# Reviewing a minibinder against a bacterial CBS domain-containing protein

The starting design was an 88-residue minibinder that lay against a mostly helical face of a bacterial CBS domain-containing protein.

Target sequence: MDCRICMSPLPTPLYTDQSAGTVIDFMRKHHLEFVPIVDRDNKFAGLVSTEKLMRMLLPKSIGMMRSIKHASYLRESAEDLQARMDDIRFRLIGDLLDPHAQTVHPDASLVDALMVISNRQYIVPVVDDDGLLVGAISYFSIMHALEAAQEERP

Starting binder: SDDDDADDDYFYLYWNFDYRFLRLVAAIFRALGGNRRRNRPLFRALARLLAAKLAEYRAHGFARSRNPAVRRFYRAFARVRDEALRLA

Predicted starting complex, target first:
């Protein structure tokens, strides 16, 4: 099976030049952990992820994991968190992109998409030789493709 | 020490999410396991991916962790890796 068979079509895309508030609201409304982003030529630009957003909301400090453990209890107010959220929302989507996002080609094996998912990227953009975003692979798109393959067994 | 105690907390915040990948592999086995010959390259690749994850988990001491949930996690991956090898 290849990624072309295992991918799903994408809804209306979000663009790098839209406000960051647009993608944040979209992710919240649809309960999404990842959103693929394109430029105005529909070229793949990157992913926005809840992990990236959460890291931008956290105070920067030495030994962040330990500081977060203590700061979460004791030193952060709702007002401080809201102020950081407001700052993020007025940026562009292009400022939120995950620089380490992995993609697969439509002719690549399903194995390549599974390797990406095994490293906790649970949406895998499918990008062709022209850089166009042509689909995405997820748990649901893989399951749908497997169900269709069972109906076509010899 | 504080660093040693952080290993269990880090397991729940980071490594435990690898169960999502394991569930996907189990679903692939249910769908394609009845057609082993056609899917042998996929099962071989899955066995290699799971072996790599197990080696990483062993390096973190998961196989012999004092926490039974961490040991169960490791054994779950080991059982699915063994199934991938059997299907390959």

The binder's first helix supplied most of the interface. Its Phe21, Leu24 and Ile28 gathered around target Leu114, while Ala27, Ala31 and Leu32 reached target Met143 and Leu146. Alongside these nonpolar contacts, binder Asp18 and Arg20 formed salt bridges with target Arg120 and Glu33. The second helix set Ala45 and Leu49 against target Val111, Leu114 and Met115.

All structures and effects described here were computed, and none was measured experimentally. Each round made two binder substitutions in the best design so far and was compared with that design.

## Round 1: Asp9 to Thr and Leu24 to Ile

Predicted binding was essentially unchanged, and neither substitution was kept. Thr9 traded a salt bridge with target Lys69 for contact with target Ile68. In the middle of the first helix, Ile24 lost target Leu114 but still met Ile117, Tyr139 and Ile142, suggesting that this patch tolerated a similar hydrophobic side chain.

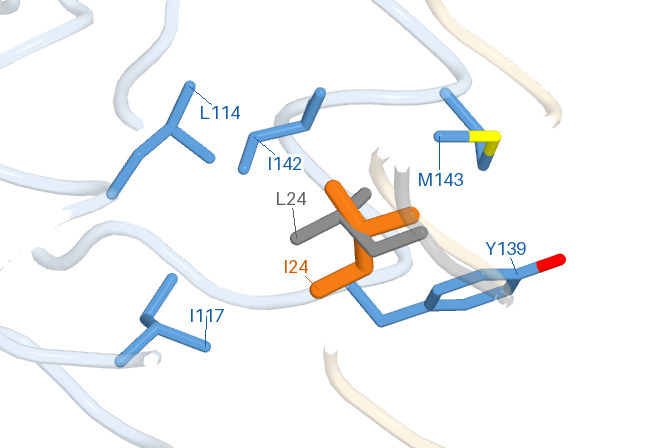
Leu24 to Ile near target Leu114, Ile117, Tyr139 and Ile142, with the old side chain gray, the new one orange and target residues blue. In every panel, a dashed line is a polar contact in that particular model; the description keeps to bonds found in a majority of the models.

## Round 2: Arg20 to Val and Ala31 to Met

This variant was predicted to bind more weakly and was dropped. Val20 still rested on target Tyr122 but had no charge to pair with Glu33. Met31 added packing against target Glu147 and Gln150, while binder Tyr14 lost its hydrogen bond to target Arg120. The polar losses may have outweighed the extra packing.

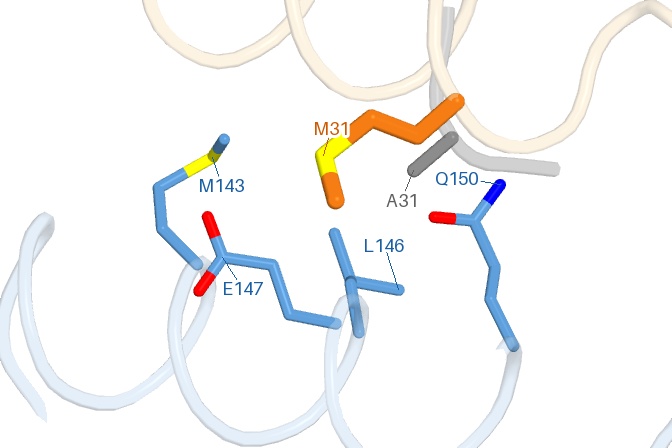
Ala31 to Met beside target Met143, Leu146, Glu147 and Gln150.

## Round 3: Leu24 to Arg and Lys53 to Gln

Predicted binding became far weaker, and the pair was discarded. No reliable placement emerged, so the new contacts were unknown. Arginine would bring a charge into the target's nonpolar patch around Leu114 and Ile117, a plausible cause. Gln53 removed a positive charge near target Arg120, but its own effect could not be separated.

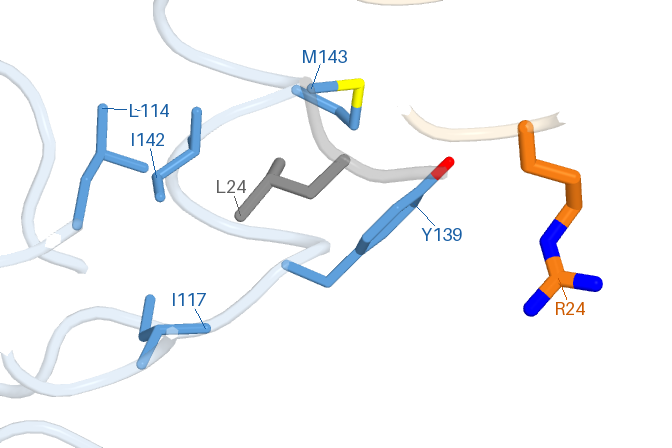
Leu24 to Arg near target Leu114, Ile117, Tyr139 and Ile142, with the variant overlaid on the earlier pose.

## Round 4: Arg20 to Asn and Leu32 to Met

The model predicted weaker binding, so the starting design stood. Short, neutral Asn20 gave up the salt bridge to target Glu33 and only grazed Tyr122. Met32 met target Leu146 as leucine had, which made position 20 the likelier source of the decline.

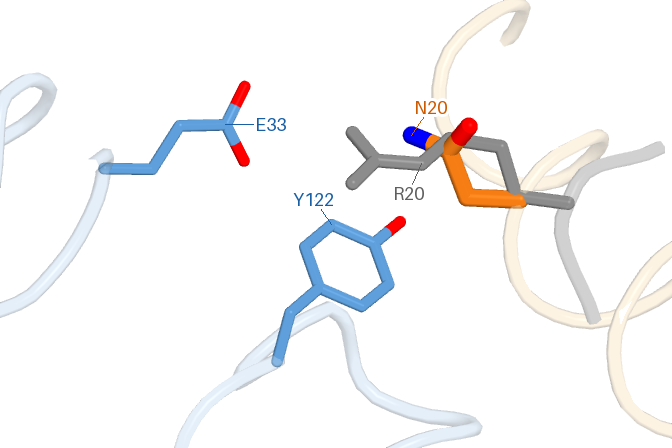
Arg20 to Asn beside target Glu33 and Tyr122.

## Round 5: Leu13 to Asp and Phe17 to Lys

This pair was predicted to bind more tightly and became the best design so far. Leu13 had only brushed target Met65, and Asp13 found no lasting partner. Lys17 kept the backbone hydrogen bond to target Tyr122. These contacts did not explain the gain, although replacing two little-used hydrophobic side chains with charged ones may have suited the edge of the interface.

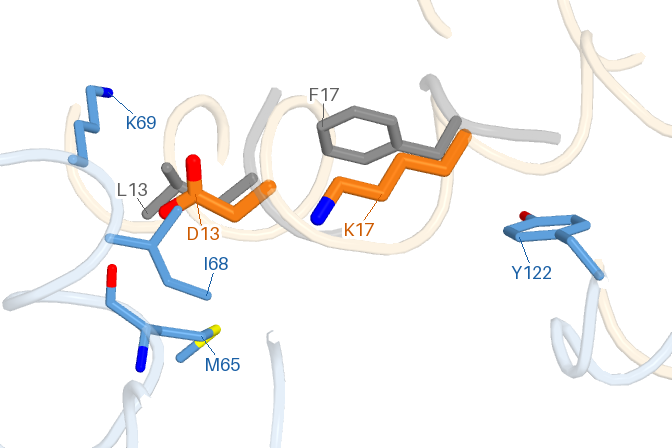
Phe17 to Lys and Leu13 to Asp, with target Met65, Ile68, Lys69 and Tyr122.

## Round 6: Tyr10 to Pro and Leu49 to Phe

Far weaker binding was predicted, and both substitutions were rejected. The variant could not be placed with confidence. Tyr10 had no stable target contact, but proline could have disturbed the first helix. Alternatively, a rigid phenyl ring may not have fitted where Leu49 had nestled against target Leu114, Met115 and Ser118.

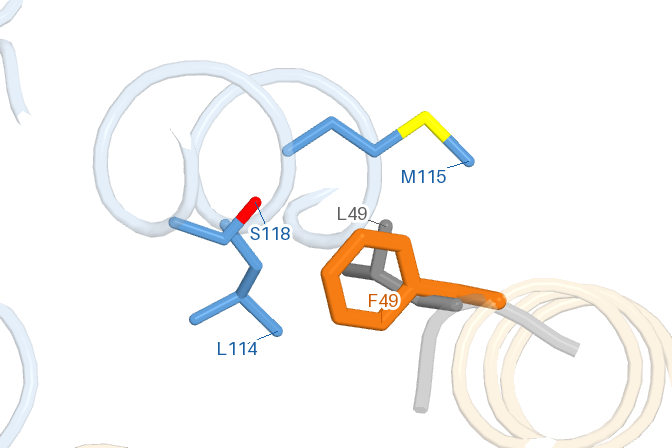
Leu49 to Phe beside target Leu114, Met115 and Ser118.

## Round 7: Phe21 to Trp and Lys53 to Glu

The result was predicted to bind much more weakly and was set aside. Trp21 hydrogen-bonded to the backbone of target Leu114 instead of packing against it. Glu53 lost the hydrogen bond that Lys53 made to the target's Ser118 backbone in the best design so far.

The binder shifted, breaking its Asp18 salt bridge to target Arg120 and its Lys17 hydrogen bond to target Tyr122. Either the larger ring or the reversed charge could have displaced it.

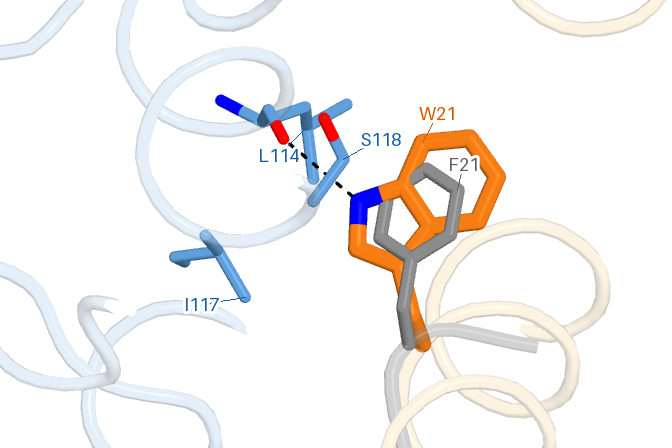
Phe21 to Trp beside target Leu114, Ile117 and Ser118.

## Round 8: Tyr10 to Glu and Asn35 to Arg

These substitutions greatly weakened predicted binding and were not kept. In the loop after the first helix, Asn35 had scarcely reached target Arg153, whereas Arg35 pressed against it, probably causing repulsion between the positive charges. Glu10 made no stable target contact, though losing the tyrosine might have affected the binder's own fold.

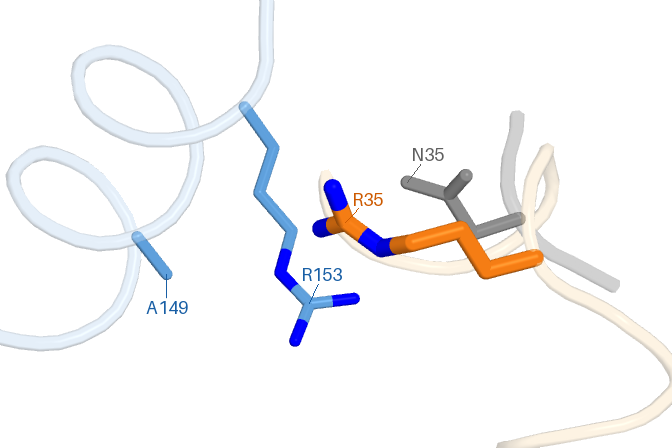
Asn35 to Arg near target Ala149 and Arg153.

## Round 9: Asp9 to Asn and Lys17 to Met

The variant was expected to bind more weakly, so the round 5 design stayed. Asn9 lost the salt bridge to target Lys69. Met17 retained the backbone hydrogen bond to target Tyr122 and added packing against it. Since round 1 had lost the same bridge without evident cost, removing the charge at 17 was the more plausible cause.

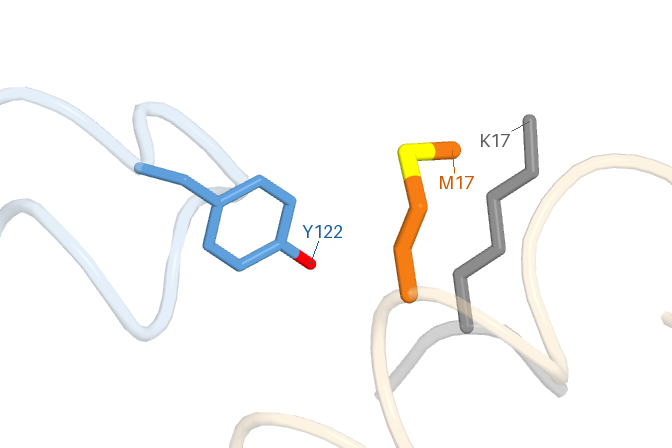
Lys17 to Met beside target Tyr122.

## Round 10: Asp9 to Glu and Asp13 to Ser

Binding was predicted to stay about the same, and the pair was not adopted. Neither new side chain held a target contact, so the bridge to target Lys69 again appeared dispensable. The tolerance of Ser13 also suggested that the round 5 gain did not require aspartate there.

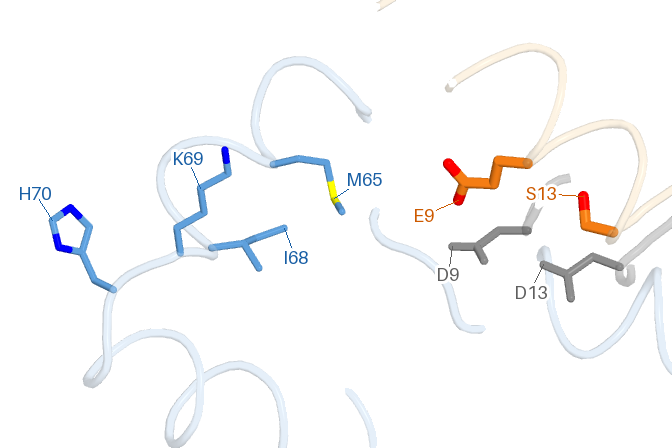
Asp9 to Glu and Asp13 to Ser near target Met65, Ile68, Lys69 and His70.

## Round 11: Arg20 to Gln and Gly34 to Asn

Weaker binding was predicted, and the variant was dropped. Gln20 preserved packing on target Tyr122 but not the salt bridge to Glu33. Asn34, like the loop glycine it replaced, only skimmed target Arg153. Together with rounds 2 and 4, this pointed to the value of a positive charge at 20.

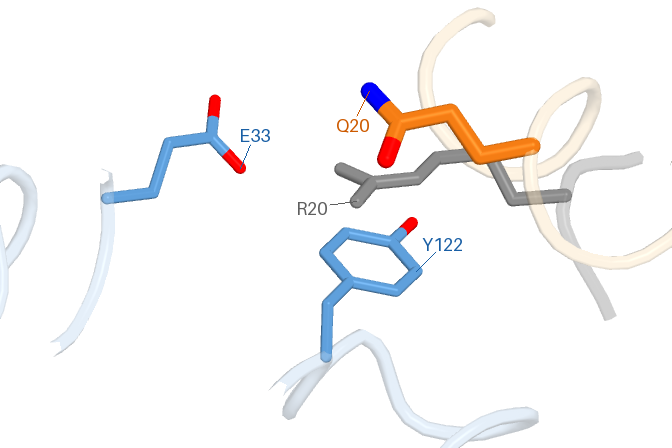
Arg20 to Gln beside target Glu33 and Tyr122.

## Round 12: Asp13 to Gly and Tyr14 to Phe

This pair was predicted to bind more weakly and was not carried forward. Phe14 still lay against target Arg120 but lacked the hydrogen bond Tyr14 had made. Gly13 had no stable target contact, yet glycine tends to loosen helices, so either substitution could have contributed.

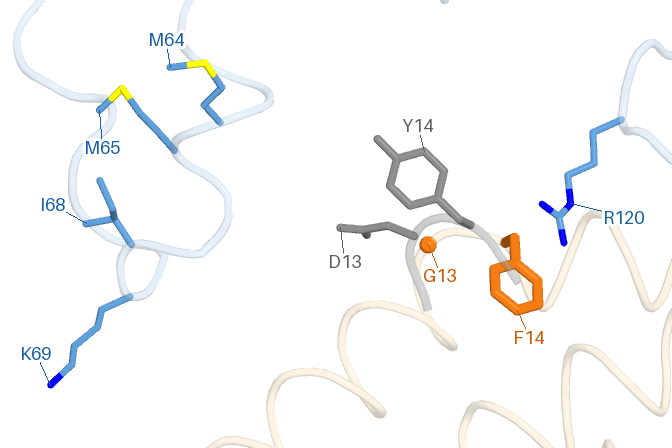
Tyr14 to Phe and Asp13 to Gly, with target Met64, Met65, Ile68, Lys69 and Arg120.

## Round 13: Ala31 to Lys and Leu49 to Ile

Tighter binding was predicted, and both substitutions joined the best design so far. Near the end of the first helix, Ala31 had packed on target Leu146. Lys31 instead lay along target Met143 and Glu147, formed a salt bridge with Glu147 and made a backbone hydrogen bond to Gln150. Its hydrocarbon stem and charged tip seemed suited to this boundary between nonpolar and acidic surface.

Ile49 kept target Leu114 and Met115 but released Ser118, and binder Lys53 gained a hydrogen bond to target Asn119. The new salt bridge was an appealing explanation, but neither substitution was tested alone.

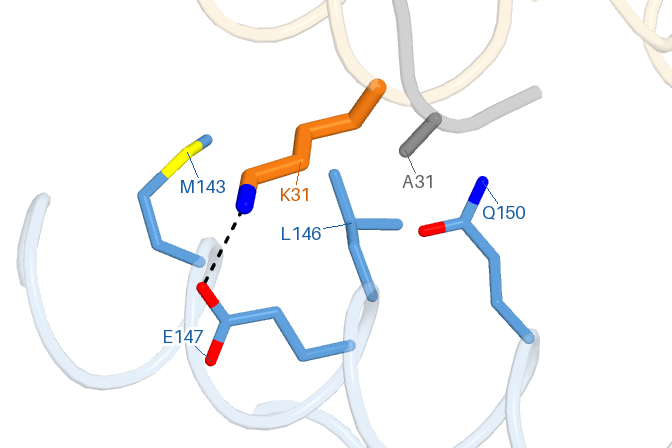
Ala31 to Lys beside target Met143, Leu146, Glu147 and Gln150.

## Round 14: Tyr14 to Gln and Leu42 to Tyr

Predicted binding weakened sharply, and the round 13 design stayed. Gln14 kept both hydrogen bonding and packing with target Arg120. On the second helix, Leu42 had been only marginally in contact, whereas Tyr42 packed on target Val111 and hydrogen-bonded to the Met1 backbone. Binder Phe21, Ala27 and Leu32 lost packing, so the bulky tyrosine may have wedged the surfaces apart.

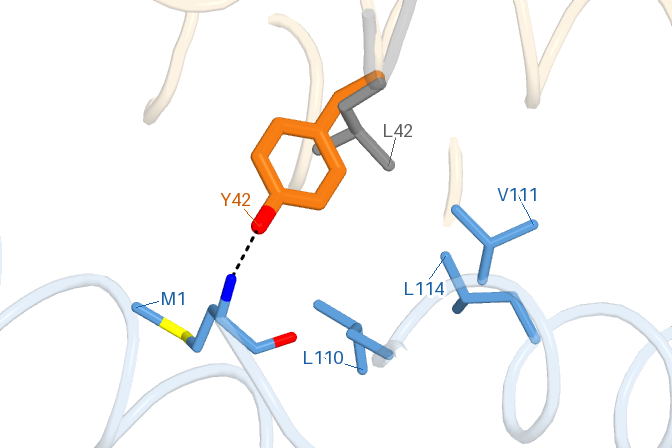
Leu42 to Tyr near target Met1, Leu110, Val111 and Leu114.

## Round 15: Asp18 to Glu and Lys53 to Glu

The variant was predicted to bind far more weakly and was rejected. Its placement was too uncertain to read contacts from. Glu18 lengthened a side chain already paired with target Arg120, while Glu53 could not donate lysine's hydrogen bonds to target Ser118 and Asn119. As in round 7, putting an acid at 53 near Arg120 brought no apparent benefit.

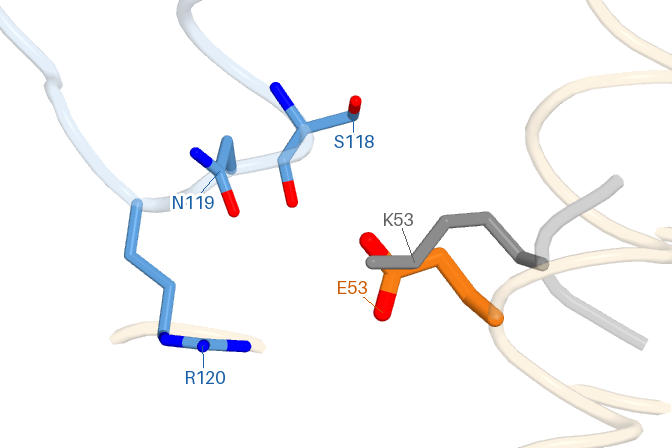
Lys53 to Glu near target Ser118, Asn119 and Arg120.

## Round 16: Arg20 to Ile and Lys53 to Tyr

Much weaker binding was predicted, so neither substitution was retained. The binder shifted, with Ile20 meeting target Tyr139 instead of Glu33 and Tyr122. Tyr53 still hydrogen-bonded to the target's Ser118 backbone but lost Asn119, and binder Phe21 left target Leu114. The two long, basic side chains may have helped hold the helices in register.

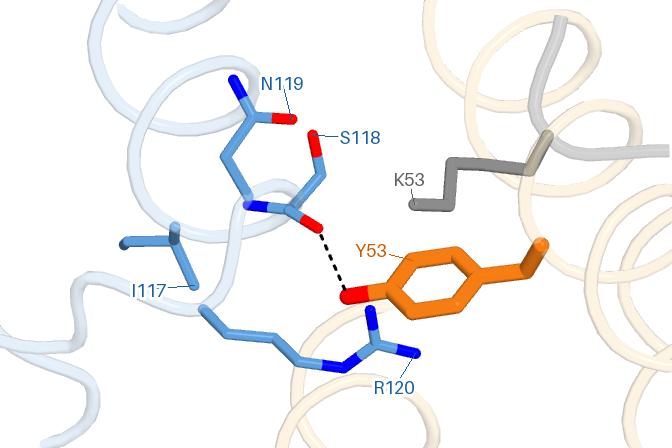
Lys53 to Tyr beside target Ile117, Ser118, Asn119 and Arg120.

## Round 17: Phe21 to Leu and Leu32 to Val

These smaller side chains gave far weaker predicted binding and were discarded. Leu21 touched only target Ser118, leaving Leu114 and Ile117, and binder Leu24 also lost target Leu114. Val32 still reached target Leu146. An underfilled hydrophobic center around position 21 was the likelier explanation.

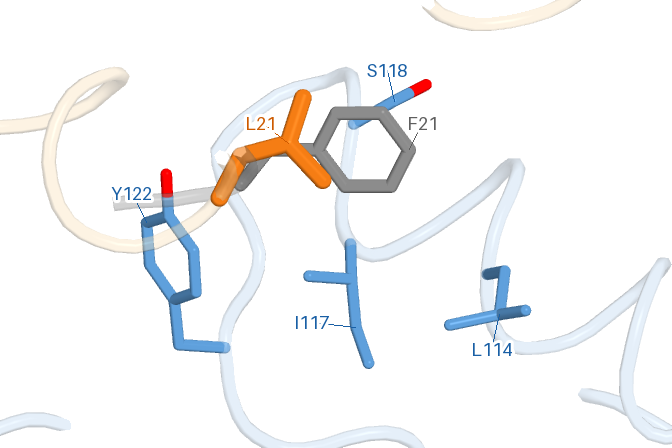
Phe21 to Leu near target Leu114, Ile117, Ser118 and Tyr122.

## Round 18: Asp18 to Trp and Arg20 to Tyr

The pair was predicted to bind far more weakly and was dropped. The salt bridges to target Arg120 and Glu33 from these positions disappeared, with Trp18 just brushing target Ser118 and Tyr20 moving onto Tyr139. In the shifted pose, binder Lys17 picked up target Glu33, but binder Phe21 lost target Leu114 and Ser118. Aromatic bulk appeared to be a poor replacement for matched charges.

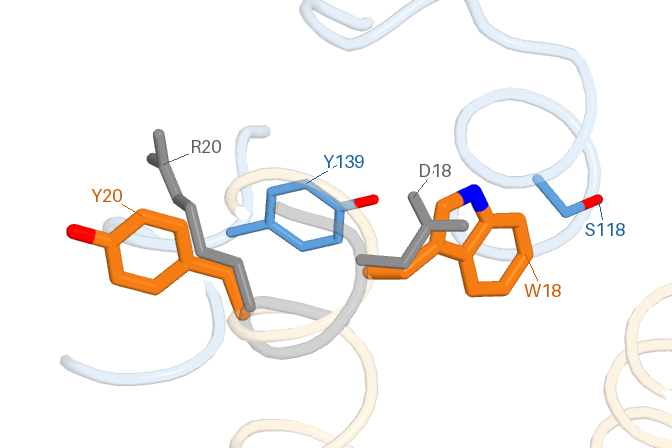
Asp18 to Trp and Arg20 to Tyr near target Ser118 and Tyr139, with the old binder overlaid on the new pose.

## The final design

The best design overall came from round 13 and carried Leu13 to Asp, Phe17 to Lys, Ala31 to Lys and Leu49 to Ile. It was predicted to bind far more tightly than the start, with a confidently modelled interface. In its final model, binder Lys17 also formed a salt bridge with target Glu51 and packed on Arg120.

Final binder: SDDDDADDDYFYDYWNKDYRFLRLVAAIFRKLGGNRRRNRPLFRALARILAAKLAEYRAHGFARSRNPAVRRFYRAFARVRDEALRLA

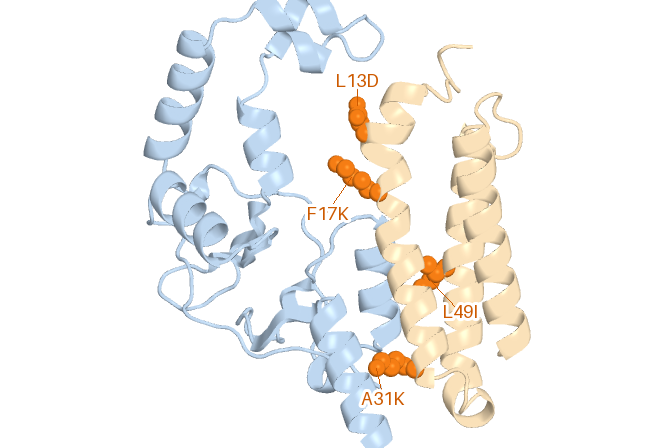
The final complex, with the target pale blue, the binder pale orange and side chains that differ from the start as orange spheres.

## What the predictions favor against this target

Because substitutions came in pairs, preferences at single positions remain inferences. The predictions favored a closely fitted hydrophobic center on target Leu114, Met115, Ile117, Tyr139 and Ile142. That meant phenylalanine at binder position 21 and aliphatic side chains at 24, 28 and 49, flanked by Ala27, Leu32 and Ala45.

Around this center they favored complementary charges: binder Lys17, Asp18, Arg20 and Lys31 facing target Glu51, Arg120, Glu33 and Glu147, respectively. Binder Tyr14 added a hydrogen bond to target Arg120. Binder Lys53 was worth keeping despite the nearby positive charge, probably for its hydrogen bonds to target Ser118 and Asn119. Positions 9 and 13 tolerated some polar alternatives.

The predictions argued against charge at 24, resizing Phe21, aromatic bulk at 18, 42 or 49, and replacing Arg20 or Lys53. They also discouraged a positive charge facing target Arg153, and proline or glycine early in the first helix.